Student: The target is a plasmid stabilization protein from Cyclobacterium: MKKLQVVWTDESLNDLEIIYDFLAEISRKSAKNVVQSILAKTRQLETFPESGSPHEANISIVGSYRFLVQGNYKIIYSIEGDALYVEAVVDTRQDPASLRF

The starting binder is a nanobody: EVQLVESGGGVVQPGRSLRLSCAASGFTFSKYNMHWVRQAPGKGLEWIGNINLYDYKEYNPSLKSLVTISRDDSTNTLYLQMNSLRAEDTAIYYCARPENARGIEYRDIADLAYWGKGTLVTVSS

Folding the sequences together gives this model.
Amino acid sequence: MKKLQVVWTDESLNDLEIIYDFLAEISRKSAKNVVQSILAKTRQLETFPESGSPHEANISIVGSYRFLVQGNYKIIYSIEGDALYVEAVVDTRQDPASLRF
Amino acid sequence: EVQLVESGGGVVQPGRSLRLSCAASGFTFSKYNMHWVRQAPGKGLEWIGNINLYDYKEYNPSLKSLVTISRDDSTNTLYLQMNSLRAEDTAIYYCARPENARGIEYRDIADLAYWGKGTLVTVSS
């Protein structure tokens, strides 16, 4: 079975770094566990790229986006050709109006 | 200059355990995914596994019950713990680093840009 390549955009890698740094101020171990769980969740997309739910963009962004939820985080992604792009990782408790998606 | 130096190889009896080390220098170790790869005599390269900058670990499915990868960013050292060694585990073991920082998904040995010289592990009775 052909697997899609999961590609993290620079913006989504920056999202992970911000999440890690915020959580690591309290506990480095907890921060690593949270980020590891997000990474593990995205592995299902290699085989099941449409397993996430449709995502409605918060602003006038053209494109078809989907998401997965892991803990307090929404993993927003898109599919382009034979690759899957993780576009953002956002805290589900944040104000939707403040999100770039 | 990027340098990777493996150590801890040698002759061990079947069923024993062995821990290999890889001393890294010349780059910010904590920012990179790190990999272990091996090459048995007369065979091609076999990817063992990796560990990313968040300590997320992935393993070759055929080896995952036998190996554990860890890292210590305070000493710039990568480790490979091998258990219940068998004769077929005889190989040169390499640590390797991808070309670019910040990547989190490197599973293909073709993406590995910097390699150590390897350490030989011989499993024999």

Where do they meet?

Tutor: The target offers a mostly helical surface, with hydrophobic L13, Y20, V35 and L39, charged K32, R43 and E46, and W8 on a strand. The nanobody, numbered sequentially along its chain, meets it with Y54, D55, Y56 and E58 from CDR2, and I104, E105 and R107 from CDR3. All structures and binding effects here are computed, with no experimental test.

Student: What does D55F/Y56R/R107K do in the first trial?

Tutor: It is predicted to diminish binding greatly. In the parent, meaning the best design so far, D55 and R107 form salt bridges with target K32 and E46, respectively, while Y56 lies against target Q36, L39 and A40. The variant has no reliable pose, and this trial cannot separate the mutations' effects.

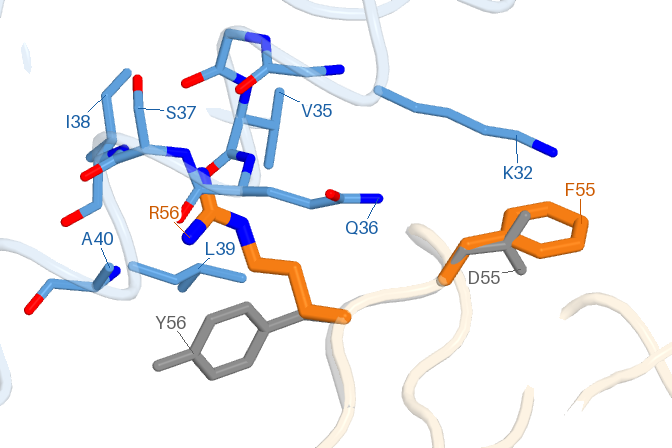
Y56R and D55F are overlaid on the parent's pose near target K32, Q36 and L39, with old side chains gray, new ones orange and target residues blue. The close-ups each come from a single predicted structure, whose polar contacts are dashed; the description keeps to bonds found in a majority of the models.

Student: And D55F alone?

Tutor: That is also a far poorer predicted binder. Phenylalanine cannot replace aspartate's salt bridge to target K32, and no convincing pose emerges. The charge pair probably helps anchor CDR2.

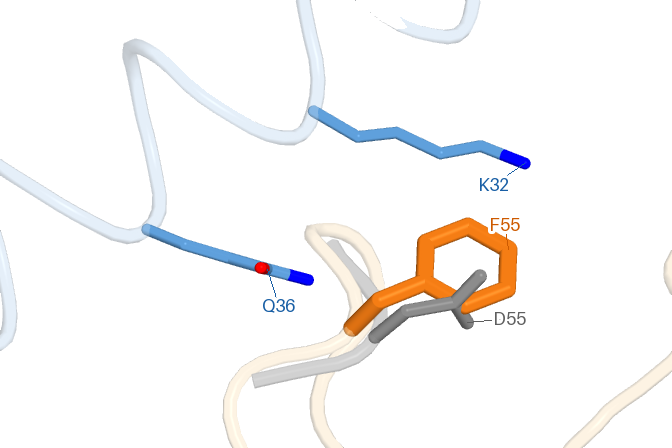
D55F is shown with target K32 and Q36.

Student: What about E105M?

Tutor: It is predicted to boost binding, and the variant becomes the parent. Glutamate pairs with target R43 but sits near the negative target E46. Methionine instead rests against target W8, L39 and R43, and binder R102 gains a hydrogen bond to target N14. Added packing and relief from repulsion plausibly outweigh the lost bridge.

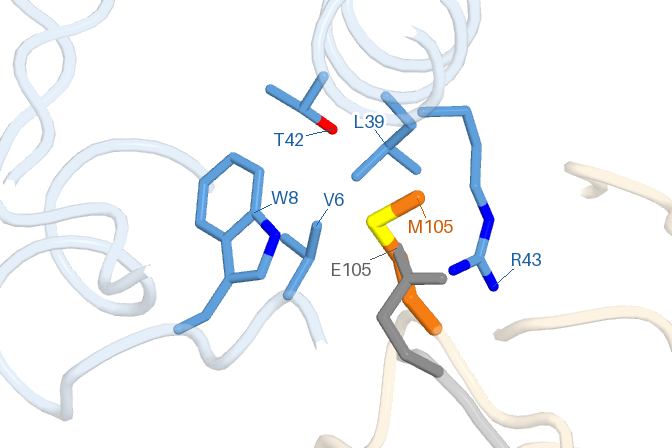
E105M appears among target W8, L39 and R43.

Student: How does N100D/M105K/R107T fare?

Tutor: It is a poorer predicted binder. Lysine gives up methionine's packing and only grazes target V7, while threonine loses the bridge to target E46. Position 100 makes no lasting contact either way. Binder Y56 gains contact with target R43, apparently too little to compensate, and no single mutation can be blamed.

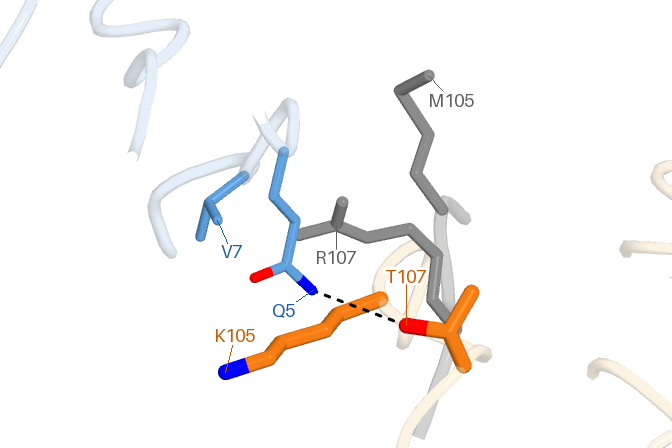
M105K and R107T are shown near target Q5 and V7, with the parent overlaid on the new pose.

Student: What happens with Y54M?

Tutor: This mutation is predicted to diminish binding sharply. Y54 lies against target Y20 and V35 and makes a backbone hydrogen bond to target Q36. The methionine variant cannot be placed confidently, suggesting that a flexible hydrophobic chain is no substitute for the ring.

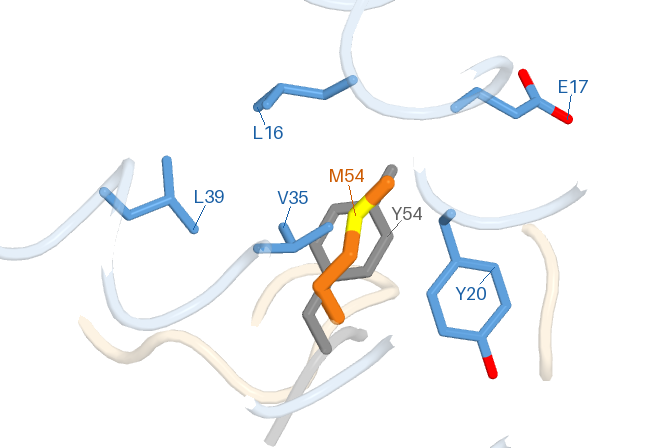
Y54M is drawn with target Y20, V35 and L39.

Student: And D55Q?

Tutor: The result is a much poorer predicted binder, with an uncertain pose. The parent's D55 bridges to target K32 and has a backbone hydrogen bond to target Q36. Glutamine is polar but neutral and longer, so, like phenylalanine, it points to a need for a short acidic side chain.

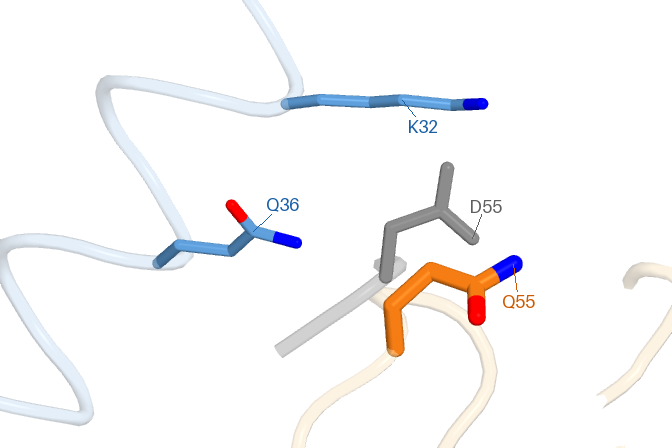
D55Q appears beside target K32 and Q36.

Student: What does N52L change?

Tutor: Predicted binding is about the same, so the parent stays. A glancing contact with target L39 gives way to one with target R43, and the pose shifts. Binder G103 gains a backbone hydrogen bond with target W8 and binder Y54 reaches target L16, but binder I104 leaves target W8 and L13. Gains and losses may cancel.

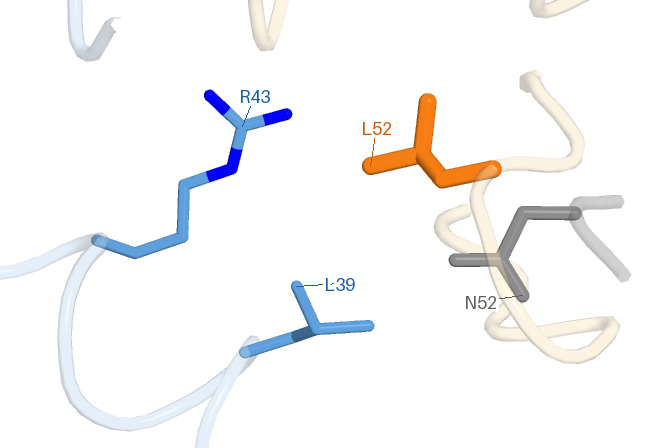
N52L is shown with target L39 and R43.

Student: How about E58A?

Tutor: It is predicted to diminish binding severely. Glutamate both lies against target R43 and pairs with its charge. Alanine lacks the reach and the charge, and no dependable pose remains, so this bridge looks like another anchor.

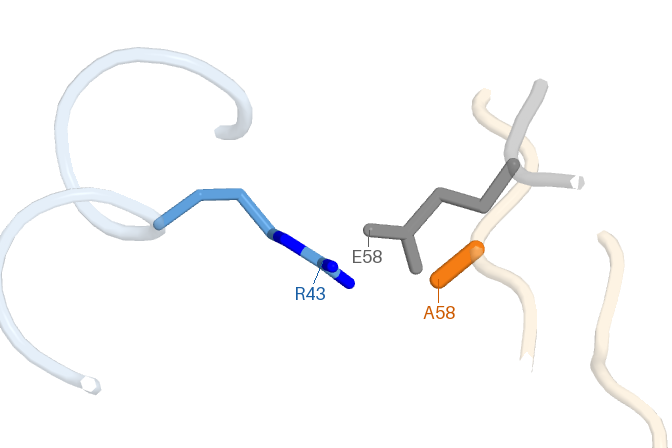
E58A is drawn beside target R43.

Student: What comes of Y56I?

Tutor: A far poorer predicted binder, without a trustworthy pose. Tyrosine spreads across target Q36, L39 and A40, a stretch of helix that the shorter, branched isoleucine probably cannot cover.

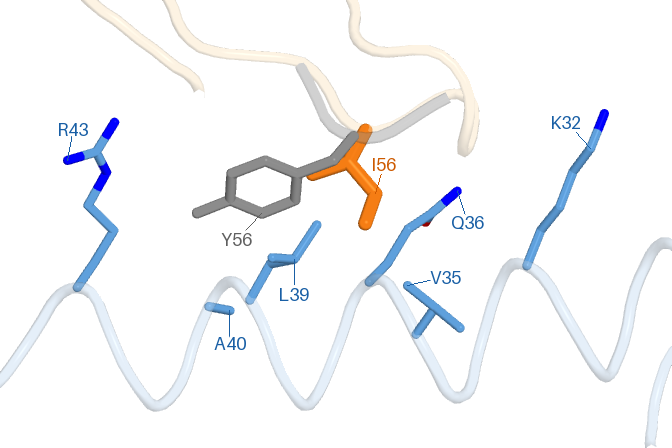
Y56I is overlaid on the parent's pose near target Q36, L39 and A40.

Student: And Y56W?

Tutor: It too is predicted to diminish binding greatly. Tryptophan keeps tyrosine's contacts and adds target R43, so local packing does not explain the outcome. Elsewhere, binder I104 loses its packing against target W8, and binder R107 against target R43. The larger ring may disturb how CDR3 sits.

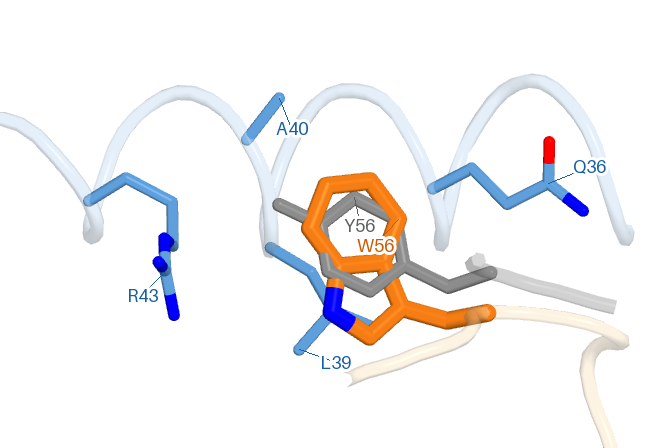
Y56W appears with target Q36, L39, A40 and R43.

Student: What does N100D/Y106S/D111A do?

Tutor: It gives a better predicted binder, and all three mutations carry forward. Y106 only brushes target R43, and serine has no stable contact, nor do positions 100 and 111 before or after. Binder R102 even loses its hydrogen bond to target N14. The contacts do not explain this gain.

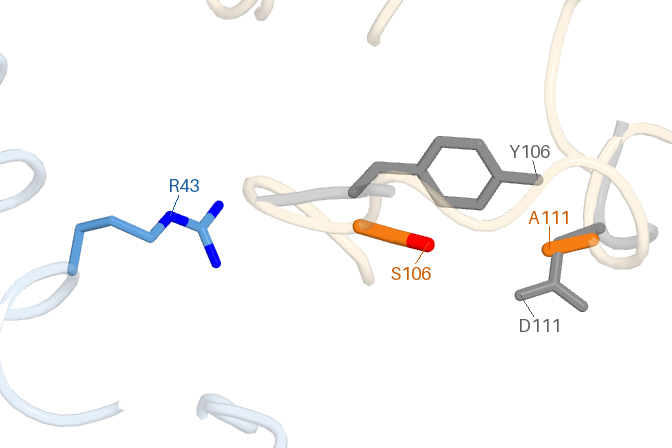
Y106S and D111A are shown with target R43.

Student: What if D100N reverses one of those?

Tutor: Predicted binding is essentially unchanged, and the parent keeps D100. Neither residue holds onto the target, although binder R102 gains hydrogen bonds to target N14 and the backbone of target D10. The preceding gain therefore probably comes from Y106S, D111A or both.

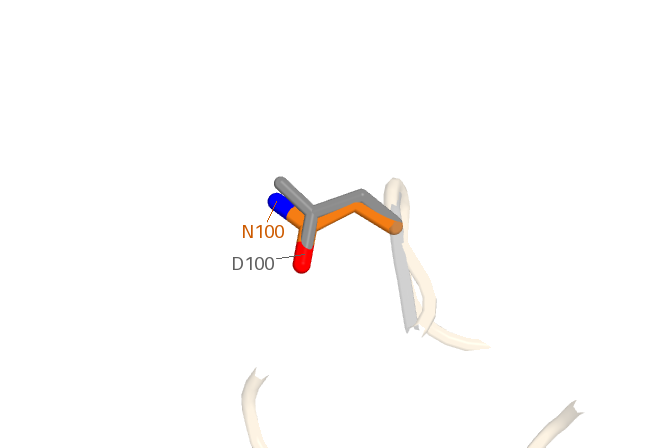
D100N is shown with no target residue close enough to draw.

Student: And M105K by itself?

Tutor: That is a much poorer predicted binder. Methionine contacts target W8, L39 and R43, with a backbone hydrogen bond to the last, whereas lysine merely skims target V6 and V7. A positive charge likely suits neither the hydrophobic patch nor the nearby arginine. A new bridge from binder R102 to target E17 does not rescue it.

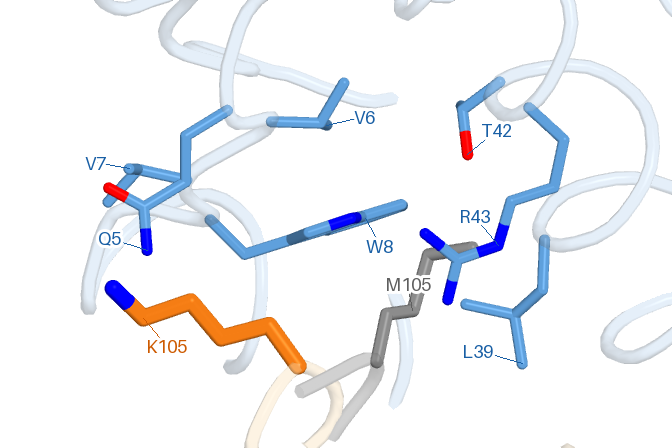
M105K is drawn with target V6, V7, W8, L39 and R43.

Student: How does I104E do?

Tutor: It is predicted to diminish binding strongly. Isoleucine nestles against target W8 and L13, while glutamate hardly reaches target V7 and W8. Binder M105 also loses packing against target W8 and R43. The cost of burying a charge may pull this part of the loop away.

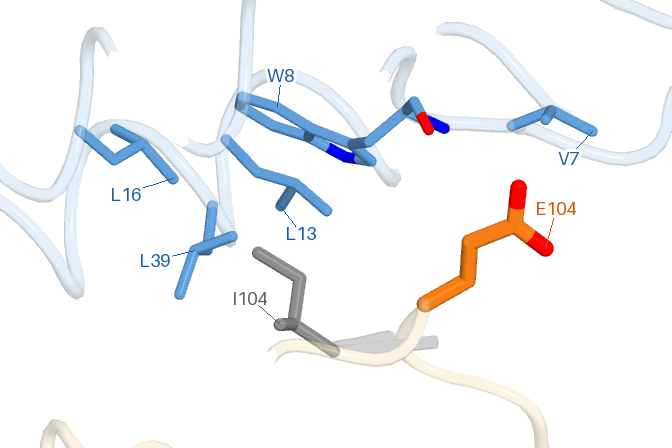
I104E appears near target V7, W8 and L13.

Student: What about I104L?

Tutor: Leucine makes a poorer predicted binder, though the drop is smaller. It retains target W8 and L13 and adds target L39, while binder D55 loses its backbone hydrogen bond to target Q36. Branching may matter, but the contacts give no clear cause.

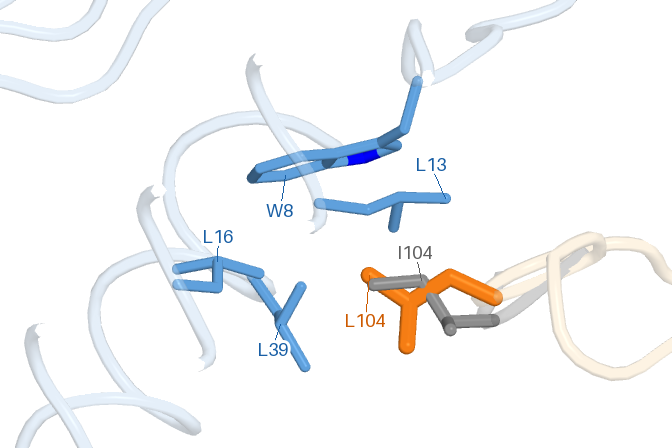
I104L is shown with target W8, L13 and L39.

Student: What is the effect of N52S/Y56L/E58I?

Tutor: Together they are predicted to diminish binding greatly, leaving no credible pose. N52 only grazes target L39, but the other mutations remove the ring over target Q36, L39 and A40 and the bridge to target R43. Earlier trials make those losses the likely causes, though neither is isolated here.

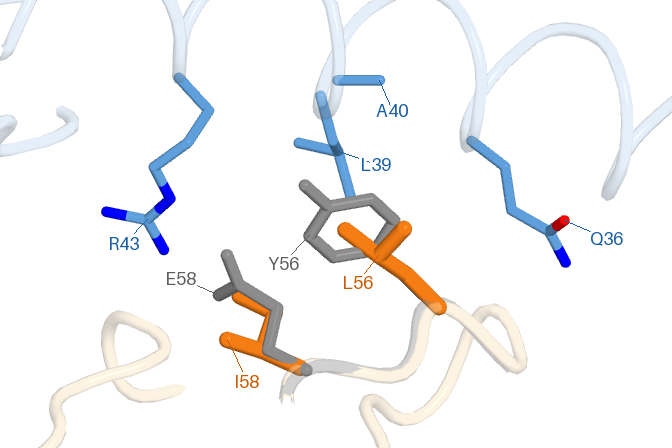
Y56L and E58I are overlaid on the parent's pose near target Q36, L39, A40 and R43.

Student: And I104Y?

Tutor: This variant is a far poorer predicted binder. Isoleucine's close fit against target W8 and L13 dwindles to a faint touch, suggesting that the long, flat tyrosine has an unsuitable shape for the patch.

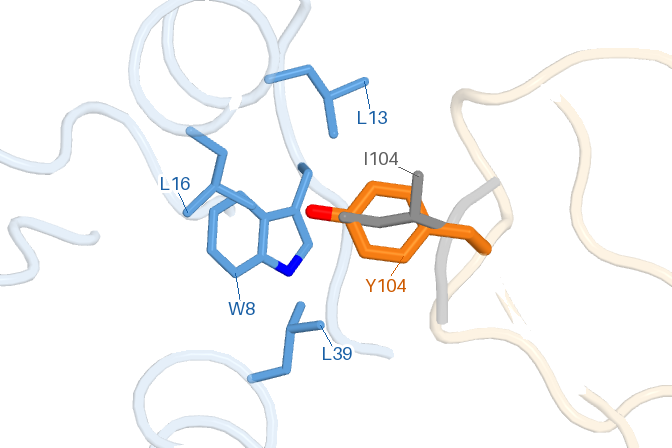
I104Y is drawn with target W8, L13, L16 and L39.

Student: What does G103D do?

Tutor: It is predicted to boost binding and is kept. Neither glycine nor aspartate makes a persistent target contact, and binder I104 and M105 both lose packing against target W8. Aspartate might restrict the flexible loop, but the contacts leave the gain unexplained.

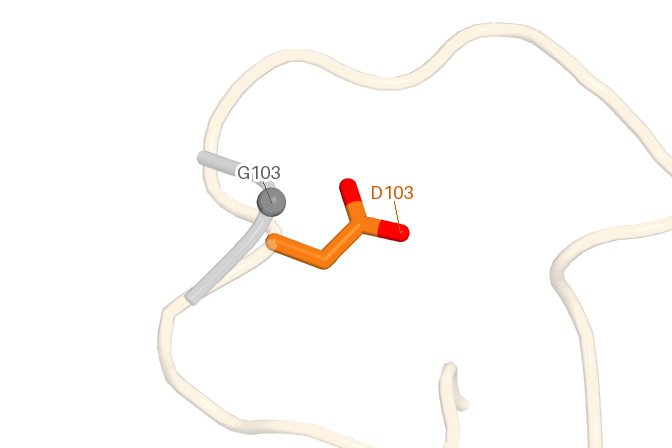
G103D is shown with no target residue near enough to draw.

Student: Which design is best overall?

Tutor: The one carrying N100D/G103D/E105M/Y106S/D111A, a far better predicted binder than the start, with a confidently modeled interface: EVQLVESGGGVVQPGRSLRLSCAASGFTFSKYNMHWVRQAPGKGLEWIGNINLYDYKEYNPSLKSLVTISRDDSTNTLYLQMNSLRAEDTAIYYCARPEDARDIMSRDIAALAYWGKGTLVTVSS

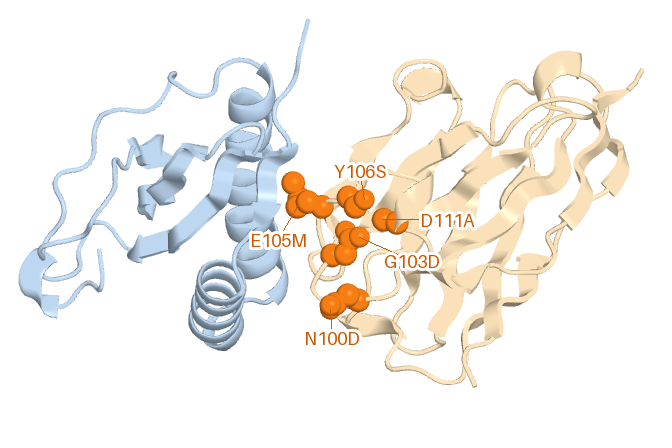
The whole final complex shows the target in pale blue and the binder in pale orange, with side chains that differ from the start as orange spheres.

Student: So what does this target want from a binder?

Tutor: The predictions favor hydrophobic packing flanked by matched charges. In CDR2, that means Y54 against target Y20 and V35, Y56 across target Q36, L39 and A40, and acidic D55 and E58 paired with target K32 and R43, respectively.

In CDR3, they favor isoleucine at 104 against target L13 and methionine at 105 against target L39 and R43. Binder R102 and R107 form bridges to target D10 and E46, though neither is tested alone. D103 and the S106/A111 combination are favored without steady contacts of their own.

They argue against neutralizing D55 or E58, replacing Y54 or Y56, putting a charge at 104 or 105, or reshaping I104. Even similar side chains that touch more of the target, as in Y56W and I104L, can give a poorer predicted binder.